# A helical minibinder and a HicB-like antitoxin

The target is a HicB-like antitoxin domain-containing protein from Alicyclobacillaceae.

Target sequence: MAMKSKKTTDEKFGSDLPDSYFYPAIFTFGEDGVSVEFPDLDGCFTGGSDVQEAHRLAEDVLAGYLSILEEEGRPIPKPSVGKRFDLQENQEAVLVRAWMPPYRENYRTRAVKKTVTLPSWLKKAAEERHINFSRVLQEALMKQLGITVKSGSSDSEDWIE

Starting binder sequence: NEFALKLLERFMERVVQKAEKAAERFEKKMKKAKSEKEKKELAKKFRKKMRRYFKAYQTIEALYLRIRRREQQ

Folding the sequences together gives this model.
Amino acid sequence: MAMKSKKTTDEKFGSDLPDSYFYPAIFTFGEDGVSVEFPDLDGCFTGGSDVQEAHRLAEDVLAGYLSILEEEGRPIPKPSVGKRFDLQENQEAVLVRAWMPPYRENYRTRAVKKTVTLPSWLKKAAEERHINFSRVLQEALMKQLGITVKSGSSDSEDWIE
Amino acid sequence: NEFALKLLERFMERVVQKAEKAAERFEKKMKKAKSEKEKKELAKKFRKKMRRYFKAYQTIEALYLRIRRREQQ
Repeated sequence: MAMKSKKTTDEKFGSDLPDSYFYPAIFTFGEDGVSVEFPDLDGCFTGGSDVQEAHRLAEDVLAGYLSILEEEGRPIPKPSVGKRFDLQENQEAVLVRAWMPPYRENYRTRAVKKTVTLPSWLKKAAEERHINFSRVLQEALMKQLGITVKSGSSDSEDWIE
Repeated sequence: NEFALKLLERFMERVVQKAEKAAERFEKKMKKAKSEKEKKELAKKFRKKMRRYFKAYQTIEALYLRIRRREQQ
């Protein structure tokens, strides 16, 4: 029997957050392309040369913005779903989906610095062979924890530009 | 955390870029404006837009500074 728990605060079970968020965005069509802003999220702006690029970048910027709020324990503003916007002739309201898992993984897999102490003979021998201490330590810890890592993806590297 | 700070820096840069472009467009429209009524309307719209950008910048900057201060332990 699966036990369901519902959490409204961030504790050690904070991974109950939804995989997707949906926010309305205002797309403005101009001579130089398409600009995008999210009325519920101060400073969440992007754009593109055409609507396809603008929408793709809007999805990425929305997920990036919300991932910061999640990591900082800040309230997630309620999306203005069903709200009529006072739109100009060259504007459309578009519902944009943020897919969160890649952004959350960036916070979990971020390397941290850890100082370790080694016997001097071992340090010297390892350095002479150009051994990457961080990589060896990570692999050993994963093995001790019983973790197997599949080949990763770097698809989220382009979301900002 | 460095990832969050990098994202926030890019958000602040985008706000500044939008404000700069808005100022350029405002100047061009003011040069072409022919009536005092048109000039007043342009100025009113520009002030509203810049106020929005300044608020957005302040919101993002406050979060950035809070995170950066925390990283200093």

All structures here are computed, and every gain or loss in binding reflects how a structure prediction model rates the interface, not a measurement.

## The hydrophobic face and its margins

Round 1 makes the change Phe11Trp in the binder, and predicted binding is far weaker. Phe11, on the binder's first helix, rests against Val61 in a target helix. With tryptophan there, the binder has no reliable placement on the target. The larger indole ring may simply not fit, and the starting design remains the parent sequence.

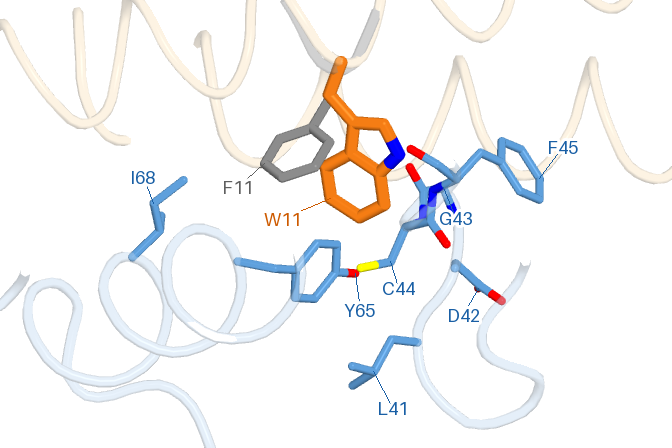
Phe11Trp overlaid on the parent's pose near the target's Cys44, Phe45 and Tyr65, with the old side chain gray, the new one orange and target residues blue. Throughout, dashed lines are the polar contacts of just the one model drawn; the text goes by what most predictions agree on, which may be fewer bonds.

Round 2 combines Phe3Ile + Phe11His, which is predicted to impair binding severely. The binder's Phe3 lies against the target's Tyr103, Asn106 and Tyr107, a largely aromatic patch suited to a flat ring. Isoleucine removes that ring, while histidine brings polar nitrogens to the contact with the target's Val61. Either could explain why the complex becomes uncertain.

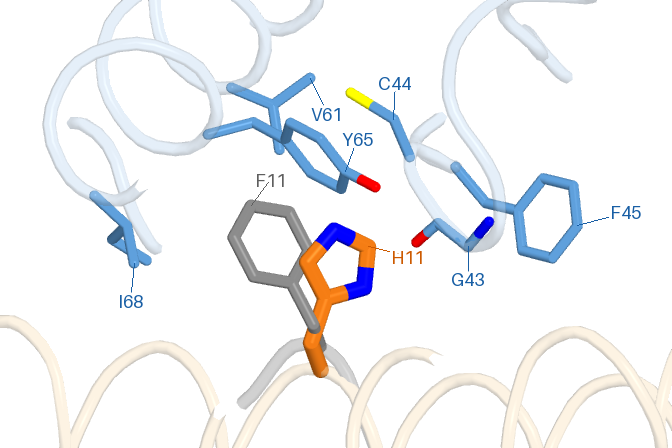
Phe11His overlaid on the parent's pose, with the target's Phe45, Val61 and Tyr65.

With Arg52Lys in round 3, predicted binding is greatly reduced. Arg52, on the binder's second helix, only grazes the target's Glu37, yet the variant has no dependable docking position. Lysine keeps the charge with less reach and fewer hydrogen-bond donors, but so faint a contact does not explain so large a loss.

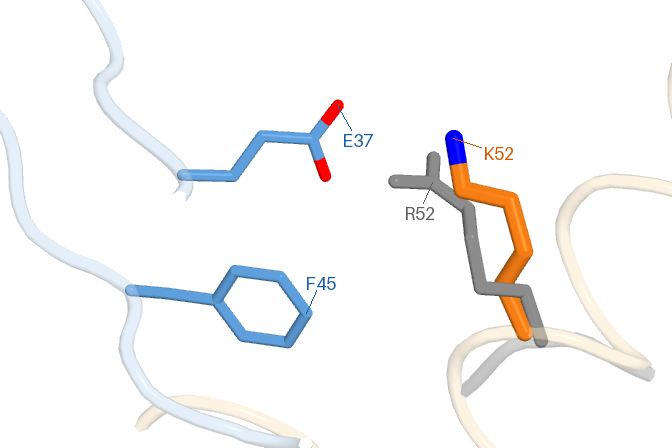
Arg52Lys overlaid on the parent's pose, beside the target's Glu37 and Phe45.

Round 4 introduces Lys6Met, and predicted binding is stronger. Neither side chain makes a lasting contact with the target from this position on the first helix, so the contacts leave the gain unexplained. Methionine removes a positive charge and suits a helix well, which might help indirectly. Met6 becomes part of the parent sequence.

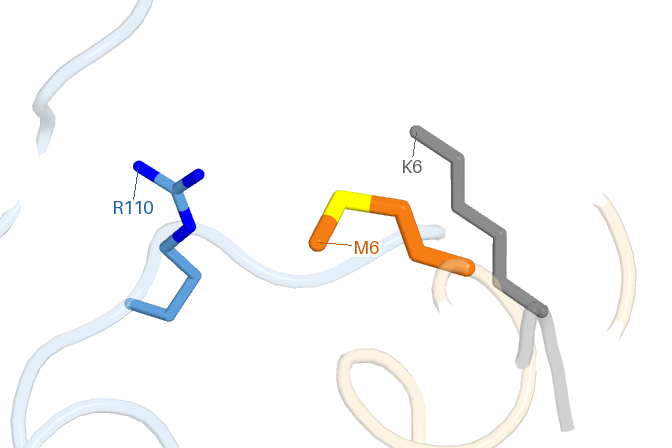
Lys6Met, shown with the target's Arg110.

Round 5 pairs Leu7Ile + Phe11Tyr, and predicted binding drops steeply. In the current parent, the binder's Leu7 meets the target's Gly64, Ile68 and Tyr103, while Phe11 covers the target's Asp60, Val61 and Gly64. Glycine has no side chain, so a partner can lie very close to the helix there. Isoleucine's earlier branch or tyrosine's added hydroxyl may spoil this snug fit, and no clear binding arrangement emerges.

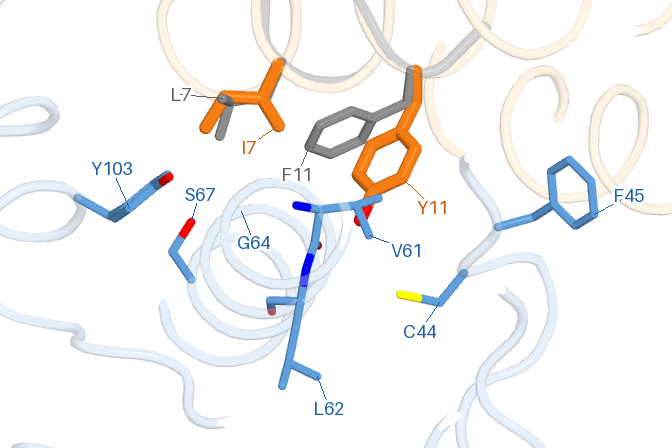
Leu7Ile + Phe11Tyr overlaid on the parent's pose, among the target's Val61, Gly64 and Tyr103.

## Along the first helix

In round 6, Arg14Lys + Arg70Lys makes predicted binding much weaker. The binder's Arg14 lies against the target's Leu57, whereas Lys14 meets the target's Phe45 and Thr46 as the binder moves. The binder's Arg10 loses its salt bridge to the target's Asp60, and Phe11 leaves the target's Asp60 and Gly64 for Cys44 and Tyr65. The binder's Ala56 also reaches the target's Asp42. Lys70, on the second helix, preserves the salt bridge to the target's Glu72, so suspicion falls more on position 14.

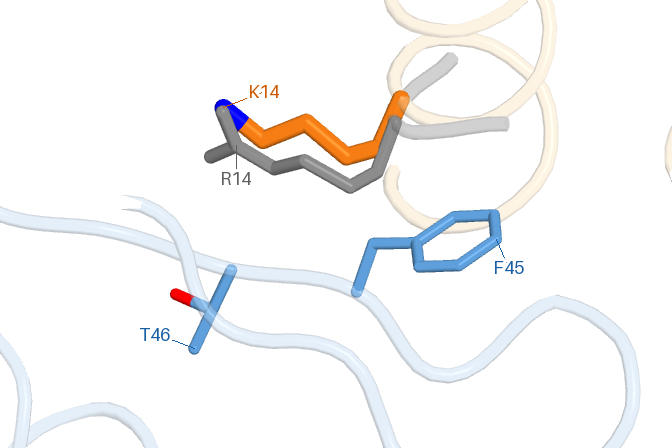
Arg14Lys beside the target's Phe45 and Thr46, with the old binder superimposed on the new pose.

Round 7 tests Arg14Asn alone, and predicted binding is again heavily reduced. The short amide gives up the target's Leu57 and hydrogen-bonds to the backbone of its Phe45. The binder is displaced: its Arg10 and Phe11 part from the target's Asp60, and its Ala4 from the target's Ile68. New contacts, including the binder's Phe11 with the target's Tyr65, do not compensate. Both replacements at position 14 suggest that arginine's length and broad charged tip help hold the helix in register.

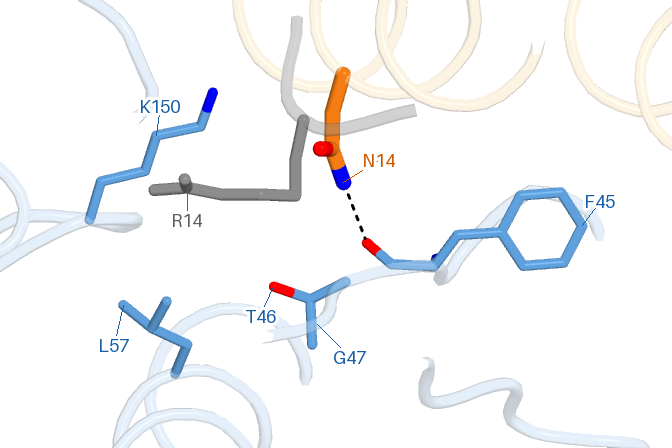
Arg14Asn with the target's Phe45, Thr46 and Leu57.

The changes in round 8, Phe11Tyr + Val15Thr, are predicted to impair binding greatly. Each introduces a hydroxyl at a largely nonpolar contact, with the binder's Phe11 over the target's Val61 and Gly64 and its Val15 against the target's Phe45. Burying a hydroxyl without a partner is costly, which may be why the variant has no well-defined position. The two effects cannot be separated.

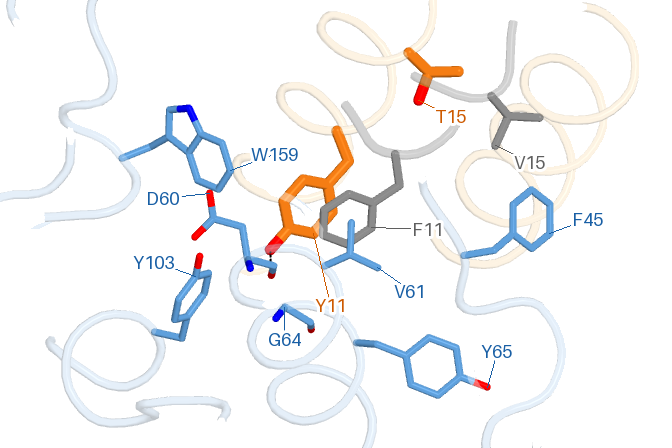
Phe11Tyr + Val15Thr with the target's Phe45, Asp60, Val61 and Gly64.

Round 9 brings Glu2Thr + Arg25Gln, and predicted binding is far weaker. Position 2 of the binder stays out of regular contact. Its Arg25 leans on Glu31 in a target loop and hydrogen-bonds to that residue's backbone, while Gln25 merely brushes the target's Asp32. Farther away, the binder's Arg10 and Phe11 again lose the target's Asp60, and its Ala4 loses the target's Ile68. A looser hold on the loop may contribute, though neither change is tested alone.

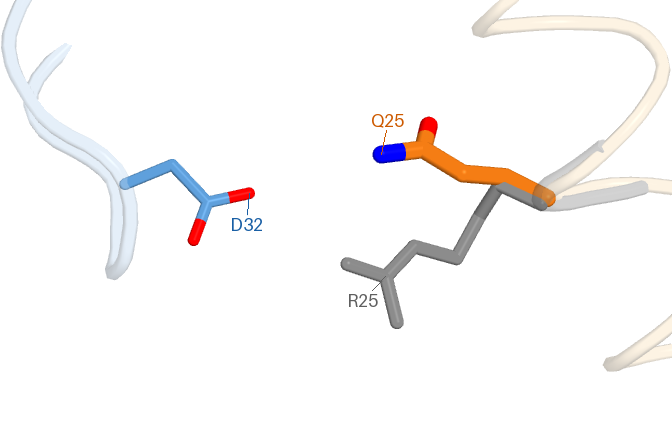
Arg25Gln near the target's Asp32, with the old binder superimposed on the new pose.

## The amino-terminal turns and their neighbors

For Phe3Val + Lys49Asn in round 10, predicted binding falls sharply, and the binder's placement is unresolved. Valine offers far less surface than Phe3 to the target's Tyr103, Asn106 and Tyr107. On the binder's second helix, asparagine cannot reproduce the salt bridge from Lys49 to the target's Asp32. Both aliphatic replacements of Phe3 fare badly, hinting that the ring matters, but each comes with another change.

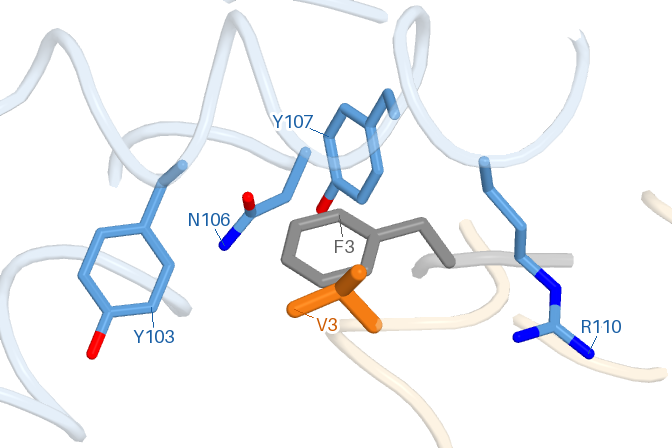
Phe3Val with the target's Tyr103, Asn106 and Tyr107.

Round 11 makes the single change Ala4Gln, and predicted binding is greatly reduced. The binder's Ala4 nestles against the target's Ile68 and Tyr107. Glutamine keeps Ile68 and reaches the target's Glu71, but loses Tyr107. The binder's Asn1 also separates from that tyrosine, and its Phe3 from the target's Asn106. A small side chain seems to let this end of the helix sit close.

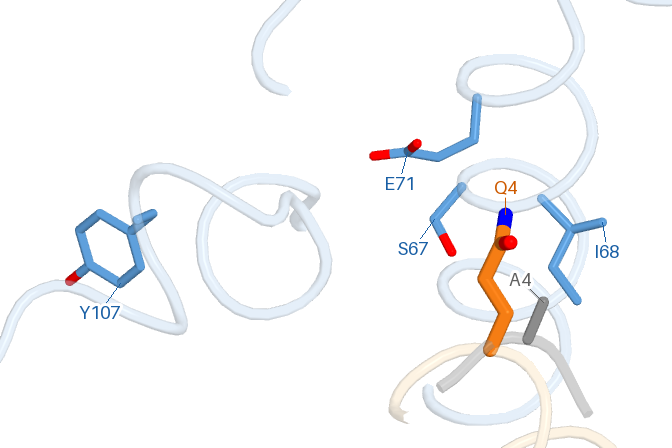
Ala4Gln among the target's Ile68, Glu71 and Tyr107.

Round 12 joins Glu2Phe + Ala22Leu, with much weaker predicted binding. Neither new side chain engages the target consistently, and the light touch of the binder's Ala22 on the target's Asp32 disappears. The binder settles differently, its Arg10 and Phe11 again leaving the target's Asp60 as Phe11 meets the target's Tyr65. The added hydrophobic bulk finds no partner, although the local contacts do not explain the movement.

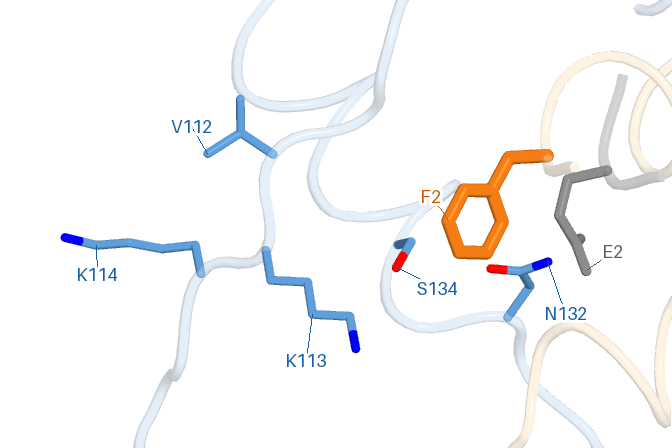
Glu2Phe, shown with the target's Val112, Lys113 and Lys114.

In round 13, Leu8Met + Glu9Gln is predicted to impair binding severely. The binder's Leu8 presses against the target's Ile68, while Glu9 has no persistent partner on the target. Flexible methionine may match Ile68 less well than branched leucine, but the loss of charge at position 9 could also matter. The variant has no trustworthy bound structure to settle the question.

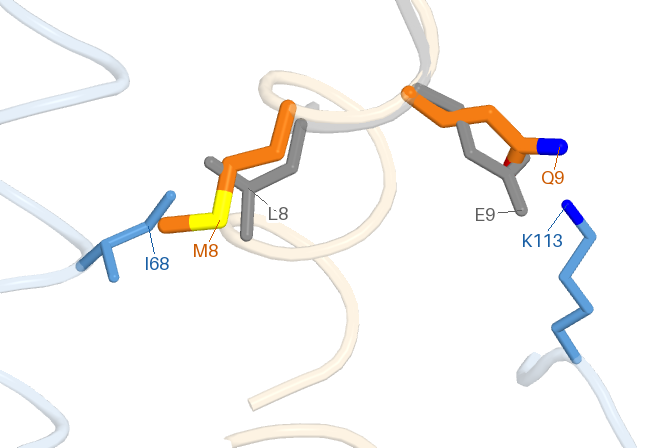
Leu8Met + Glu9Gln overlaid on the parent's pose, with the target's Ile68 and Lys113.

Round 14 returns to Phe11Trp, now with Met6 present, and predicted binding is once more far weaker. The binder's Phe11 fits over the target's Asp60, Val61 and Gly64, whereas Trp11 leaves the docking uncertain. The same result in two backgrounds supports the inference that this site cannot take the larger ring.

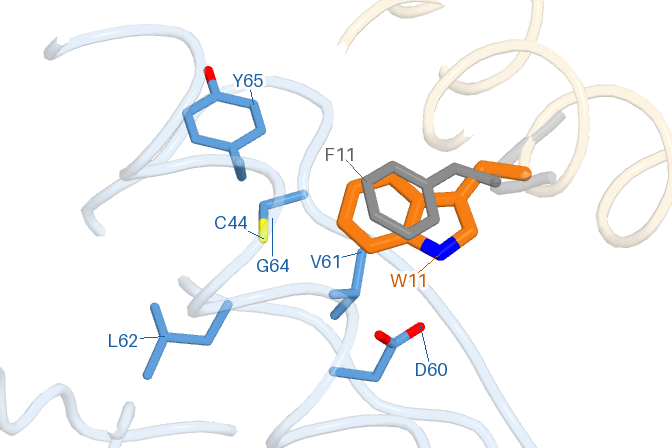
Phe11Trp overlaid on the parent's pose, near the target's Asp60, Val61 and Gly64.

## The target's acidic loop and Phe45 strand

Round 15 combines Arg25Val + Arg70Lys, and predicted binding is improved. The binder's Val25 gives up arginine's backbone hydrogen bond but lies against both Glu31 and Asp32 of the target. The binder's Lys21 now touches that Asp32, and its Lys29 that Glu31, while Lys70 maintains the salt bridge to the target's Glu72. Compact valine may let the loop approach the flanking lysines in a way that glutamine in round 9 does not. Neither change is isolated, and both enter the parent sequence.

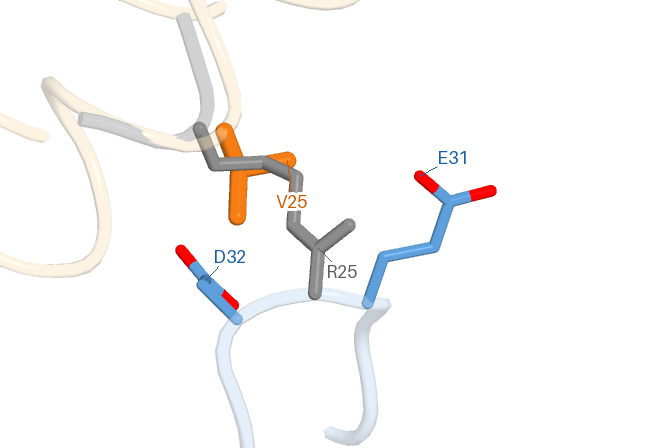
Arg25Val beside the target's Glu31 and Asp32.

With Phe11Leu + Ala22Met in round 16, predicted binding is drastically reduced, and no convincing complex forms. Leucine is hydrophobic but lacks the flat face that the binder's Phe11 presents to the target's Asp60, Val61 and Gly64. Methionine, like leucine in round 12, puts a bulky nonpolar group at position 22, near the target's charged Asp32. Either mismatch could be responsible.

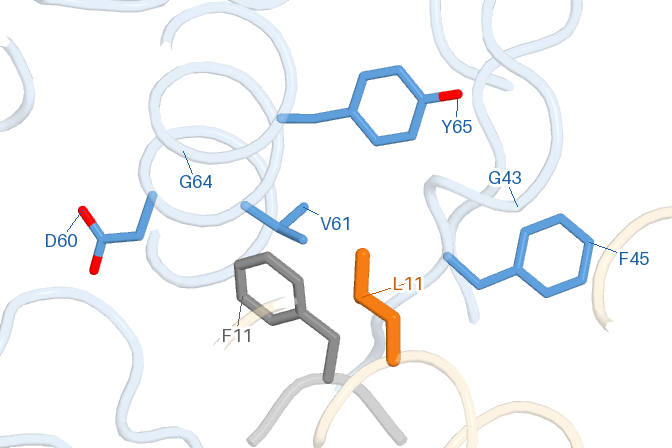
Phe11Leu with the target's Asp60, Val61, Gly64 and Tyr65.

Round 17 introduces Ala22Ser + Ile60Tyr, and predicted binding is stronger. Where alanine only skims the target's Asp32, the binder's Ser22 hydrogen-bonds to it. On the second helix, Ile60 hardly reaches the target's Gly43, but Tyr60 hydrogen-bonds to the backbone of the target's Phe45. Salt bridges also appear from the binder's Lys18 to the target's Asp32 and from its Lys55 to the target's Asp42.

Some packing is lost, as the binder's Leu7, Val15 and Thr59 separate from the target's Ile68, Phe45 and Asp42, respectively. The gain plausibly comes from polar groups finding partners, though it cannot be assigned to one change. Both are carried into the parent sequence.

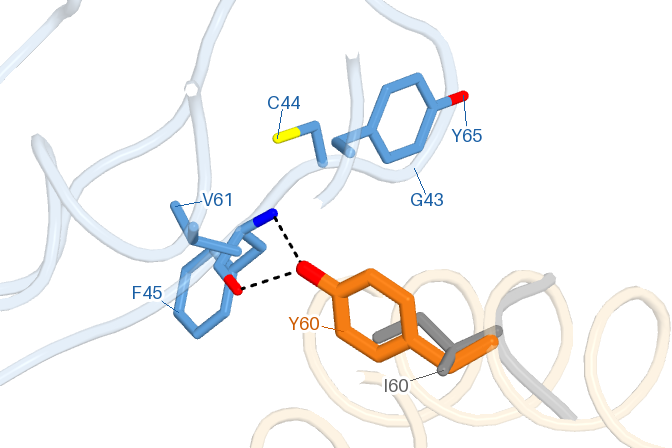
Ile60Tyr near the target's Gly43, Cys44 and Phe45, with the old binder superimposed on the new pose.

## The surfaces around the target's Gly64 and Phe45

Round 18 tries Leu7Arg + Ala56Asp, which is predicted to impair binding greatly. The binder's Leu7 sits against the target's Gly64 and Tyr103, and its Ala56 against the target's Phe45. Both changes place a charge where a nonpolar side chain fits closely. The cost of stripping water from those charges may be why the binder finds no definite position.

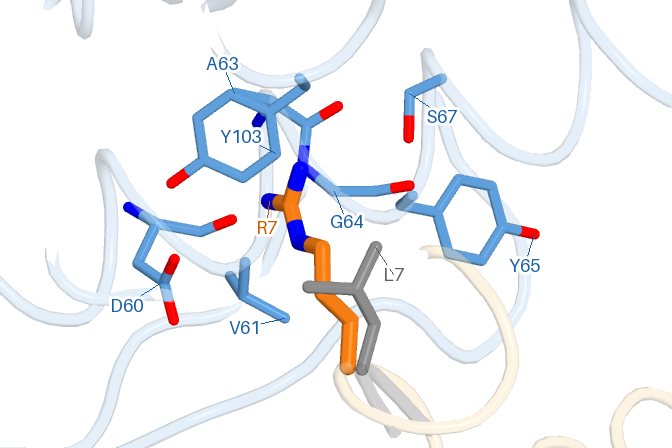
Leu7Arg overlaid on the parent's pose, among the target's Gly64, Ser67 and Tyr103.

Round 19 makes the change Leu7Asp, and predicted binding is far weaker. A short carboxylate replaces the hydrocarbon facing the target's Gly64 and Tyr103, and the bound arrangement becomes unreliable. This single change shows that position 7 is sensitive in its own right. Together with the arginine and isoleucine variants, it suggests a need for both nonpolar character and leucine's shape.

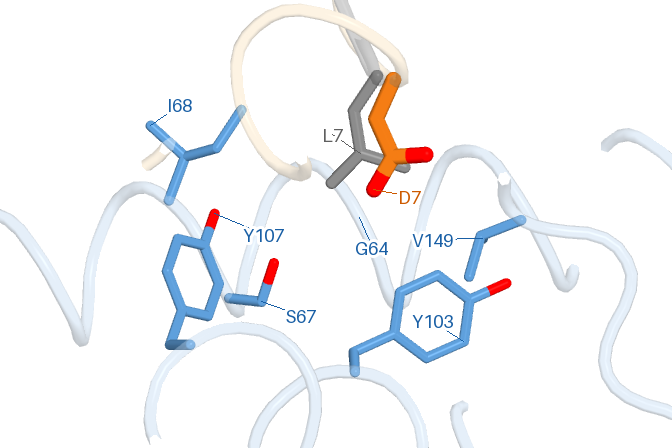
Leu7Asp overlaid on the parent's pose, with the target's Gly64, Ile68 and Tyr103.

## The whole interface

The best design is the one from round 17, carrying Lys6Met + Ala22Ser + Arg25Val + Ile60Tyr + Arg70Lys. Its predicted binding is far stronger than that of the starting design, and its interface is modelled with confidence.

Final binder sequence: NEFALMLLERFMERVVQKAEKSAEVFEKKMKKAKSEKEKKELAKKFRKKMRRYFKAYQTYEALYLRIRRKEQQ

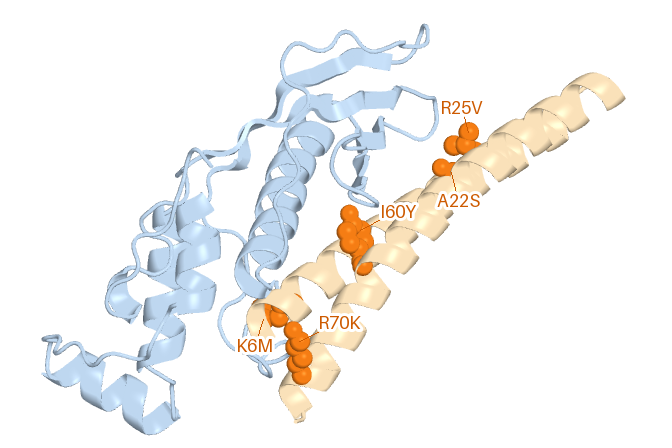
The final complex, with the target pale blue, the binder pale orange and the side chains that differ from the start as orange spheres.

The predictions favor a closely fitted nonpolar face on the binder's first helix. Phe11 covers the target's Val61 and Gly64, Leu7 meets its Gly64 and Tyr103, Phe3 lies on its Tyr103–Tyr107 patch, and small Ala4 and Leu8 meet its Ile68. Single changes support keeping Ala4, Leu7 and Phe11, while the case for Phe3 and Leu8 rests on paired changes. On the second helix, Tyr53 and Ala56 contact the target's Phe45, and Tyr60 hydrogen-bonds to its backbone.

Around this face, the predictions favor positive partners for the target's acids. The binder's Arg10 and Arg14 pair with Asp60, Lys18 and Lys49 with Asp32, Lys29 with Glu31, Arg52 with Glu37, Lys55 with Asp42, and Arg66 and Lys70 with Glu72. Lysine serves at position 70, but arginine is preferred at 14 and 52. Compact Ser22 and Val25 suit the target's acidic loop, and Met6 is favored without an evident contact.

The predictions argue against tryptophan at binder position 11, a long side chain at 4 and charge at 7. Less directly, they disfavor other replacements of Phe11, loss of the ring at 3, charge at 56 and hydrophobic bulk at 22. They also discourage changes that separate the binder's Arg10 and Phe11 from the target's Asp60, a loss that recurs among variants with much weaker predicted binding.